Substitutions in a minibinder for an acyl-CoA thioesterase

The target was an acyl-CoA thioesterase from Actinomycetota.

Target sequence: MADRYRHSLRIRYGECDMQGIVFNANYLAYVDDAVDTWVRECLGHFEDYGFDFMLKKATFEWQGPATFGDTLDLDLAVDRWGSSSFDVGIEGTAAGRPLFTATIVYVSVVLKKNTPTPVPASVREALSH

Starting binder sequence: GADERFRYVIEVEFDYGKRRVTVRAYFDEDFDEDDPDMREAWERAQRTEREFEEAARERMARR

A model of the two together, with the target as the first chain:
């Protein structure tokens, strides 16, 4: 069984409605930040090597709400490798309670030009653990 | 409510060349307008769709 990368964050008051429920659109930022953090832990400042990743598509489904004060635990893994793209699967929980699942499609691009480029082998190796 | 019978999926797609964002909400089941629980879920899905459009456009603007 492959290990998933764990990223945790606390839900902040400003991310919630008046009832303390997270505005669902904040989940886009949560997942993108989690992936960015993961990739940087594995590869450092990867822009120095001339590539970047652009979020092309995201799909979300919720099983329950998160509230302010919750710690959101995100479990990440790459579910599919394409030539110039890869899909990150994300499972979100709070204290073991299922909250959402997501799939994010990233495209590997040449830094600043943002034209697609093959996923570097170092990226595939680093994120496959 | 806490009724999870009618879950929905949000799909967001970014087109950086055209600087366009597309957000869609889908149900797992066929929509039945005569079911009040499904109508409520549809309203939640539409609100989430609008929130995602706003957030995604802000993200596009930073890139």
């Amino acid at each position: 069984m492959a290990d998933r990368y764990r990223h945790s964050l606390r839900i902040r008051y400003g991310e919630c409605d008046m009832q303390g429920i997270v505005f669902n659109a904040n989940y886009l930022a949560y997942v993108d930040d989690a992936v960015d953090t993961w990739v940087r832990e594995c590869l450092g400042h990867f822009e120095d090597y001339g590539f970047d990743f652009m979020l092309k598509k995201a799909t979300f489904e919720w099983q329950g709400p998160a509230t302010f004060g919750d710690t959101l635990d995100l479990d990440l893994a790459v579910d599919r490798w394409g030539s110039s793209s890869f899909d990150v699967g994300i499972e979100g929980t709070a204290a073991g309670r299922p909250l959402f699942t997501a799939t994010i499609v990233y495209v590997s691009v040449v830094l600043k030009k943002n034209t697609p480029t093959p996923v570097p082998a170092s990226v595939r190796e680093a994120l496959s653990h | 409510g806490a009724d999870e019978r009618f879950r929905y999926v949000i799909e967001v797609e970014f087109d950086y060349g055209k600087r366009r964002v597309t957000v869609r909400a889908y149900f797992d089941e066929d929509f039945d307008e005569d079911d009040p629980d499904m109508r409520e879920a549809w309203e939640r899905a539409q609100r989430t769709e609008r929130e995602f459009e706003e957030a995604a456009r802000e993200r596009m603007a930073r890139r």

Every structure and outcome described here was computed, not measured.

The first variant changed binder Arg7 to Ser, Tyr16 to Met and Thr48 to Ile, and ranked below the starting design, which remained the incumbent. Tyr16 had lain against target Met54 and Leu55 and hydrogen-bonded to the Leu55 backbone; methionine, lacking a hydroxyl, kept only Met54. Ser7 lost target Gln63, and Ile48 traded Trp62 for Asn24, so the cost may have been shared.

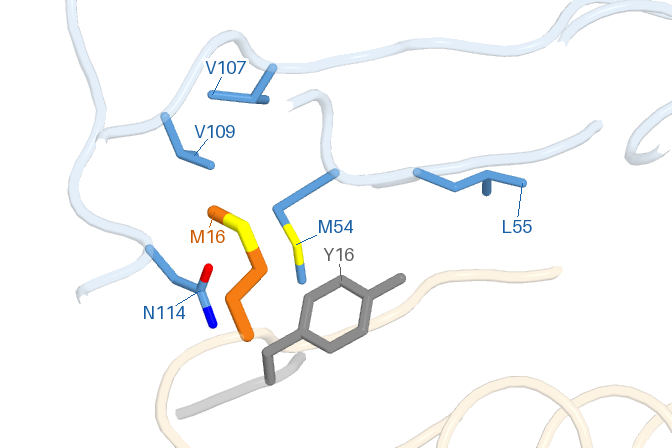
Tyr16 to Met near target Met54 and Leu55, with the old side chain gray, the new one orange and target residues blue. Throughout, dashed lines are the polar contacts of just the one model drawn; the text goes by what most predictions agree on, which may be fewer bonds.

Gly1 to Asn with Arg59 to Leu left predicted affinity essentially unchanged and was not retained. Neither residue at position 1 engaged the target steadily. On the binder's helix, Leu59 gave up a salt bridge to target Asp32 but reached Leu28, and this nonpolar contact may have compensated.

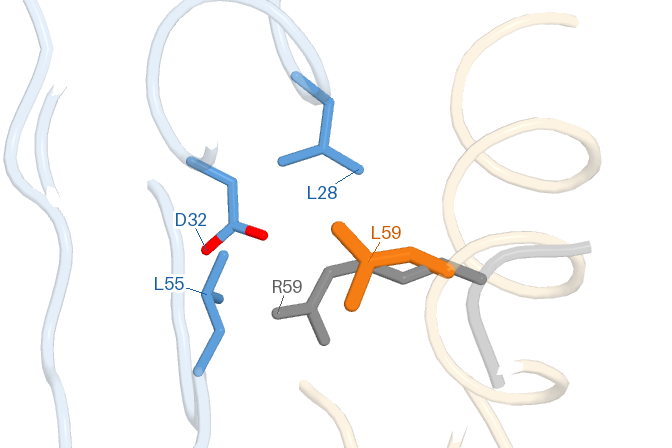
Arg59 to Leu beside target Leu28, Asp32 and Leu55.

Predicted affinity decreased sharply with Glu51 to Ala and Ala56 to Leu, both in the helix. Alanine could not make the hydrogen bond from Glu51 to the backbone of target Asn24. Ala56 had grazed target Leu28, yet the larger leucine found no steady partner, suggesting that its bulk was poorly accommodated.

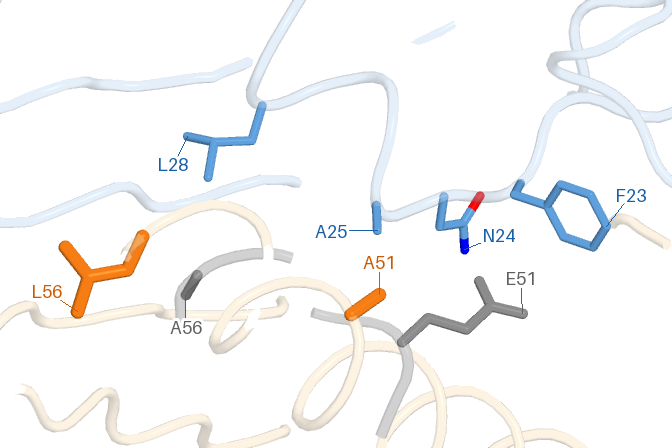
Glu51 to Ala and Ala56 to Leu near target Asn24, Ala25 and Leu28.

A variant combining Arg7 to Leu, Glu51 to Lys and Phe52 to Trp ranked lower. Phe52 had nestled among target Asn24, Ala25, Phe60 and Trp62. Tryptophan added Tyr27, Leu28 and a hydrogen bond to Asn24, but left Trp62, while binder Lys51 and Tyr8 lacked the earlier bonds to Asn24. Although Leu7 also spread along target Trp62 to Gly64, broader contact apparently did not repay these losses.

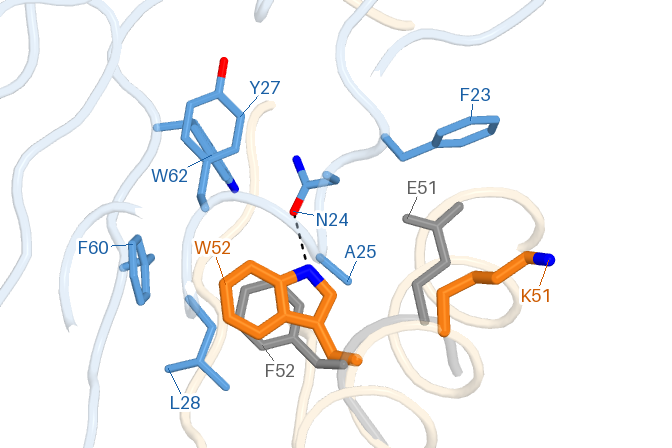
Phe52 to Trp and Glu51 to Lys near target Asn24, Tyr27, Phe60 and Trp62.

Tyr16 to Ile, Phe52 to His and Ala56 to Leu were together computed to be highly unfavorable. The binder could not be placed reliably, so its new contacts were unknown. Removing the tyrosine hydroxyl and putting a polar ring against target Phe60 and Trp62 were plausible causes, as was the recurring Leu56.

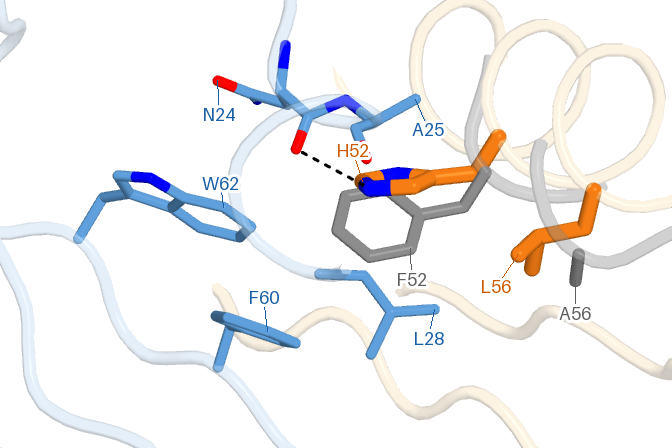
Phe52 to His and Ala56 to Leu near target Leu28, Phe60 and Trp62.

With Glu13 to Tyr and Ala55 to Val, the ranking hardly moved and the incumbent stayed. Both positions had only brushed the target. Tyr13 now rested on target Lys57, and Val55 on Ala25 and Leu28, but binder Phe14 lost a hydrogen bond to Lys56, perhaps offsetting the gains.

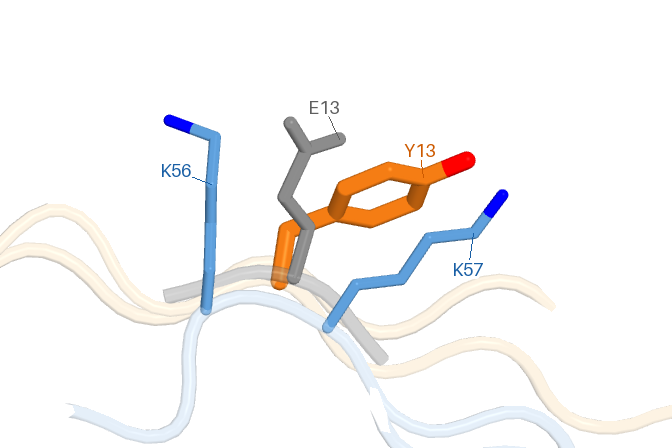
Glu13 to Tyr beside target Lys56 and Lys57.

The variant with Phe14 to Asp and Glu51 to Trp ranked far lower and had no dependable binding mode. Phe14, in the binder's strand, had covered target Leu55 while pairing its backbone with Lys56. Aspartate suits both strands and nonpolar surfaces poorly, though the bulky Trp51 could also have been responsible.

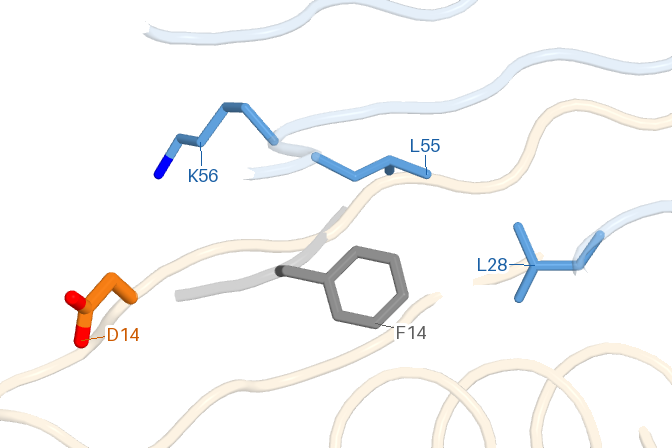
Phe14 to Asp near target Leu55 and Lys56, with the variant laid onto the earlier design's pose.

Glu11 to Gln and Val12 to Tyr brought a large decrease in predicted affinity, again leaving the binder's placement uncertain. Neutral glutamine could not preserve the salt bridge to target Lys57. Val12 had paired its backbone with target Ala58, and a large ring there may have held the strands apart.

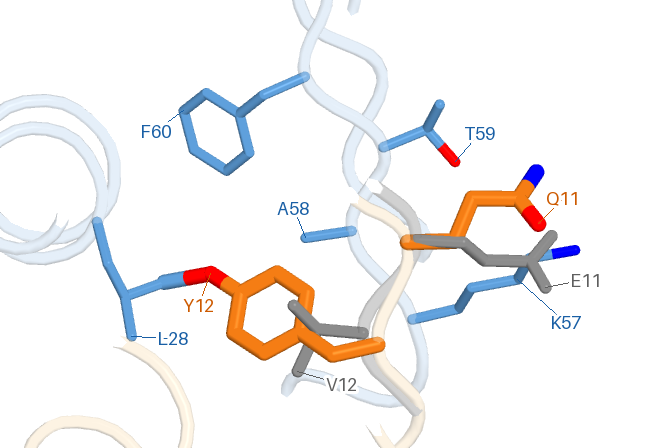
Val12 to Tyr and Glu11 to Gln near target Lys57, Ala58 and Phe60.

Ile10 to Pro, Phe52 to Leu and Arg63 to Glu also ranked far lower, without a credible complex. Ile10 had paired with the backbone of target Phe60, and proline has no amide hydrogen to donate. Leu52 removed an aromatic ring, while Glu63 put a negative charge where arginine had bridged to target Asp52. Any of these could have mattered.

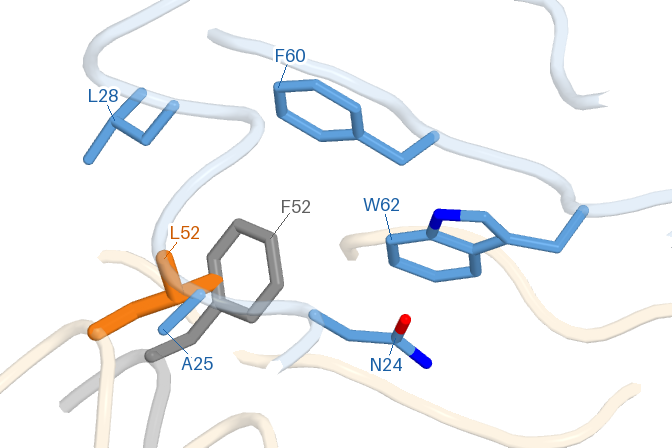
Phe52 to Leu near target Phe60 and Trp62, with the variant laid onto the earlier design's pose.

Glu4 to Phe, Glu13 to Asp and Asp28 to Asn increased predicted affinity, and this variant became the incumbent. Loop position 4, previously unengaged, now lay along target Trp62 to Pro65 and paired its backbone with Gln63. Asp13 formed a salt bridge with target Lys56, although binder Glu11 lost its bridge to Lys57. Asn28 removed a negative charge near target Glu61, presumably easing repulsion. The contributions could not be separated.

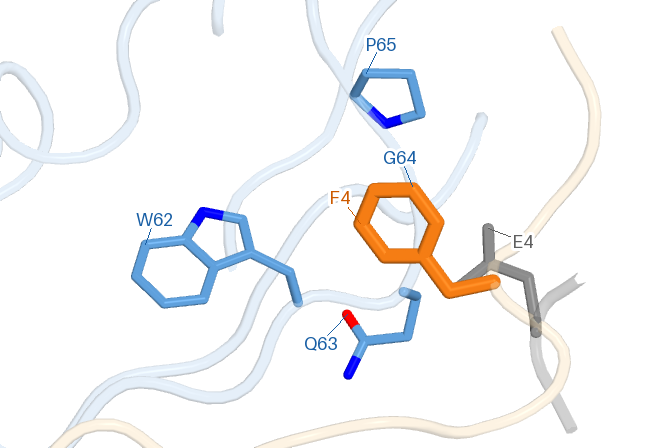
Glu4 to Phe beside target Trp62, Gln63, Gly64 and Pro65.

Phe6 to Ser with Val9 to Ala ranked below the new incumbent. Phe6 had made no steady contact, and Ala9 still touched target Glu61, but binder Phe4 lost Trp62 and its bond to Gln63. The effect may have been indirect, since alanine favors a strand less than valine does and serine could loosen the loop.

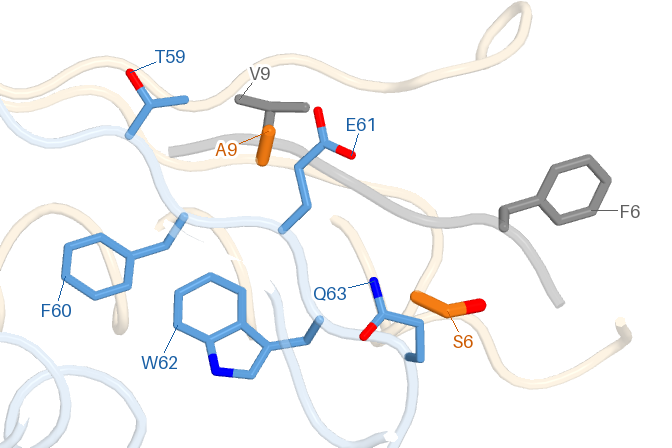
Val9 to Ala and Phe6 to Ser near target Glu61 and Trp62.

Asp3 to Leu with Glu11 to Arg was computed to be strongly unfavorable. Leu3 lost a faint contact with target Gln63. Arg11 still touched target Thr59, but brought positive charge near Lys57, a likely source of repulsion. Binder Asp13 also lost its salt bridge, and Phe4 its backbone bond.

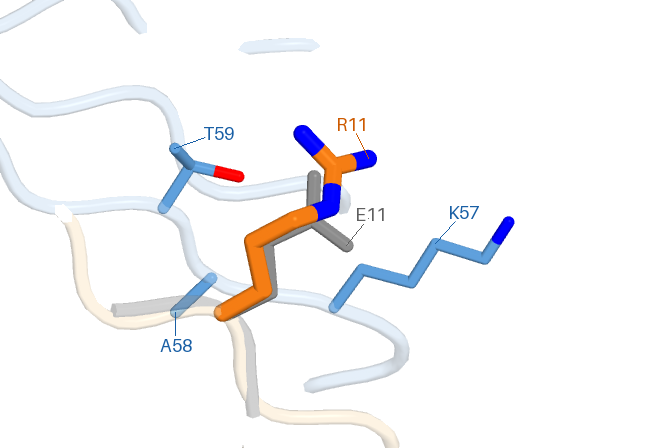
Glu11 to Arg beside target Lys57, Ala58 and Thr59.

Predicted affinity fell steeply with Phe4 to Leu and Val9 to Phe. Leu4 kept only target Gln63 and Gly64, without the backbone bond, while Phe9 touched Glu61 as valine had. Binder Asp13 lost its salt bridge and Glu51 its bonds to target Asn24 and Ala25, hinting at a wider shift that neither substitution could be singled out for.

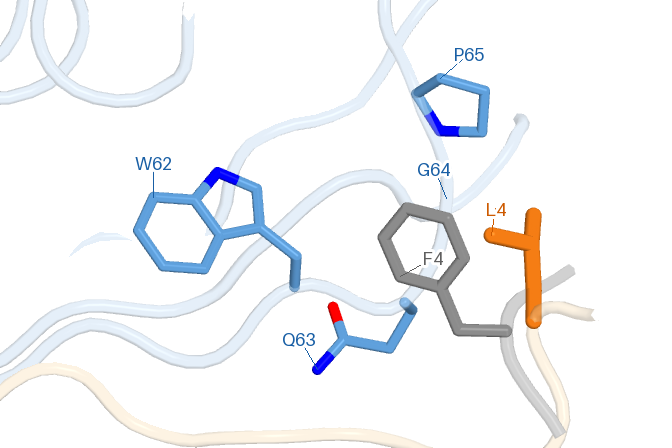
Phe4 to Leu near target Trp62, Gln63 and Gly64.

Phe4 to Ala with Thr48 to Asp was computed to be roughly neutral and was not kept. Ala4 scarcely reached target Gln63, and Asp48 preserved a hydrogen bond to Asn24 but left Trp62. Meanwhile binder Glu11 regained target Lys57 and Asn28 bonded to Glu61. The Phe4 ring thus appeared dispensable, despite its extensive contacts.

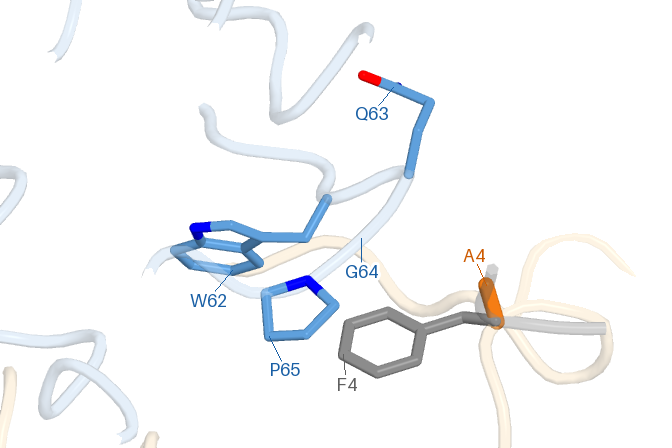
Phe4 to Ala near target Trp62, Gln63 and Pro65.

Tyr8 to Phe and Asp13 to Ser ranked about level with the incumbent, which stayed. Phe8 kept its ring against target Trp62 but lost the hydrogen bond to Asn24, and Ser13 gave up the salt bridge to Lys56. Neither polar contact seemed essential.

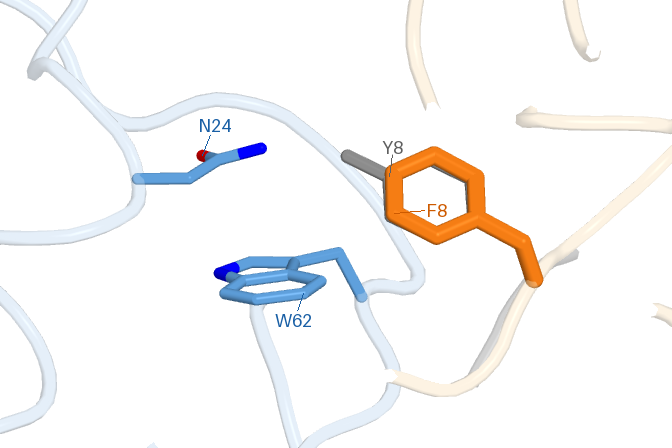
Tyr8 to Phe beside target Asn24 and Trp62.

The pair Arg7 to Met and Phe52 to Arg ranked far lower, with no trustworthy placement. Arg7 had touched target Glu61 and Gln63. The likelier problem was a charged Arg52 in the largely nonpolar site beside target Ala25, Phe60 and Trp62, though this was not tested alone.

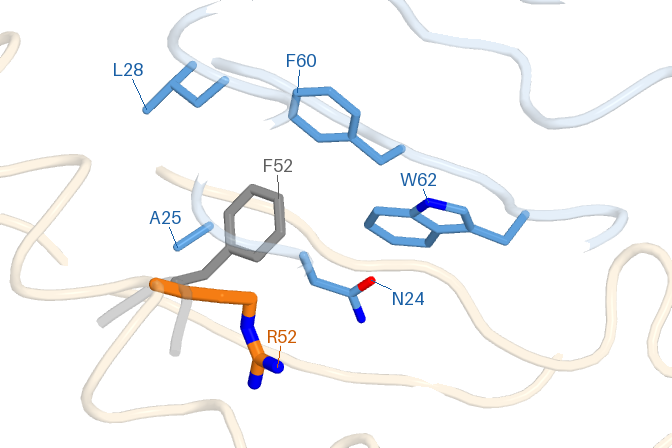
Phe52 to Arg near target Ala25, Phe60 and Trp62.

Phe4 to Val with Asp13 to His ranked higher and became the incumbent. Val4 had no steady target contact, and His13 exchanged the Lys56 salt bridge for contact with target Lys57. Binder Glu11 recovered its bridge to Lys57, and Asn28 bonded to target Glu61. These gains may have helped, but both had also appeared in the neutral Ala4 variant, so the contacts did not fully explain the result.

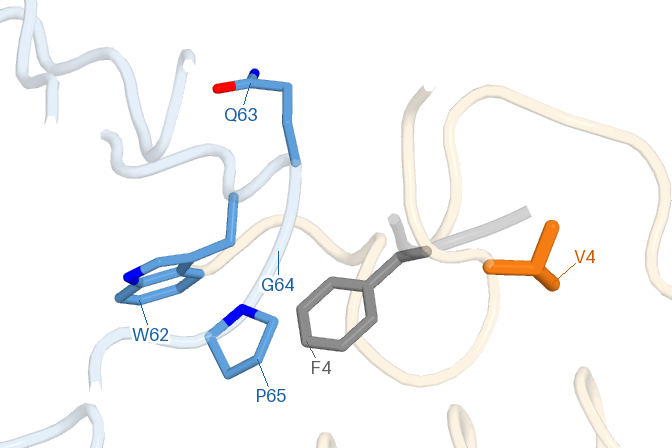
Phe4 to Val near target Trp62, Gln63, Gly64 and Pro65.

Ala2 to Leu, Arg5 to Pro and Glu51 to Gln decreased predicted affinity. Position 2 moved from target Gln63 to Pro65, position 5 remained unengaged, and Gln51, like the glutamate, only skimmed the target. Binder Arg59 lost some contact with target Asp32, but no clear cause emerged.

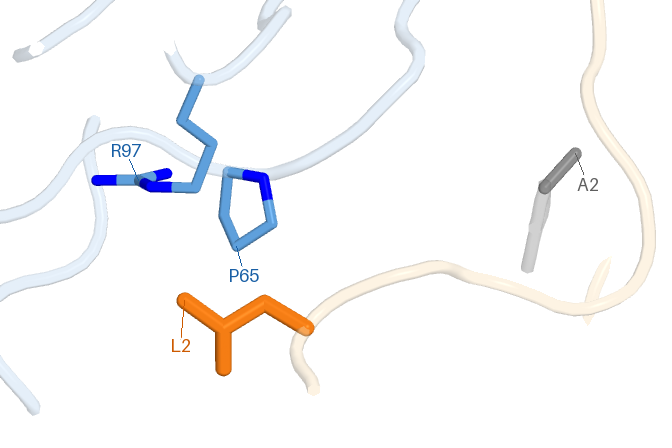
Ala2 to Leu near target Pro65 and Arg97, with the old binder laid onto the new pose.

The best design overall therefore carried Glu4 to Val, Glu13 to His and Asp28 to Asn. It ranked above the start and had a confidently predicted interface.

Final binder sequence: GADVRFRYVIEVHFDYGKRRVTVRAYFNEDFDEDDPDMREAWERAQRTEREFEEAARERMARR

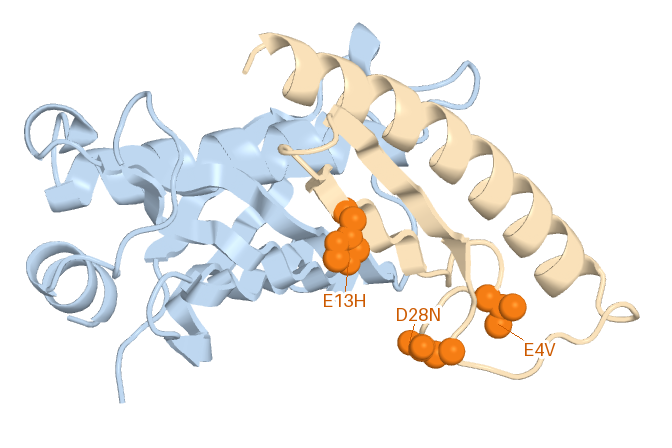
The final complex, with the target pale blue, the binder pale orange and side chains that differ from the start as orange spheres.

The predictions favored a binder that paired its backbone, through Tyr8, Ile10, Val12 and Phe14, with target Trp62, Phe60, Ala58 and Lys56. Strand-forming, nonpolar side chains suited positions 9, 10, 12 and 14, with a ring at 8 against target Trp62 and tyrosine at 16 against Met54 and Leu55. On the helix, they favored phenylalanine at 52, since every variant replacing it ranked lower, along with glutamate at 51 and a small residue at 56.

The preferred charges complemented the target: binder Glu11 by Lys57, Arg63 by Asp52 and neutral Asn28 by Glu61. Arg59 by target Asp32 seemed replaceable, and positions 4 and 13 accepted varied side chains. The predictions argued against proline or aspartate at the pairing positions, added bulk at 9, 12 or 56, polar residues at 52, and like charges facing each other. Because substitutions always came in groups, each of these preferences remained an inference.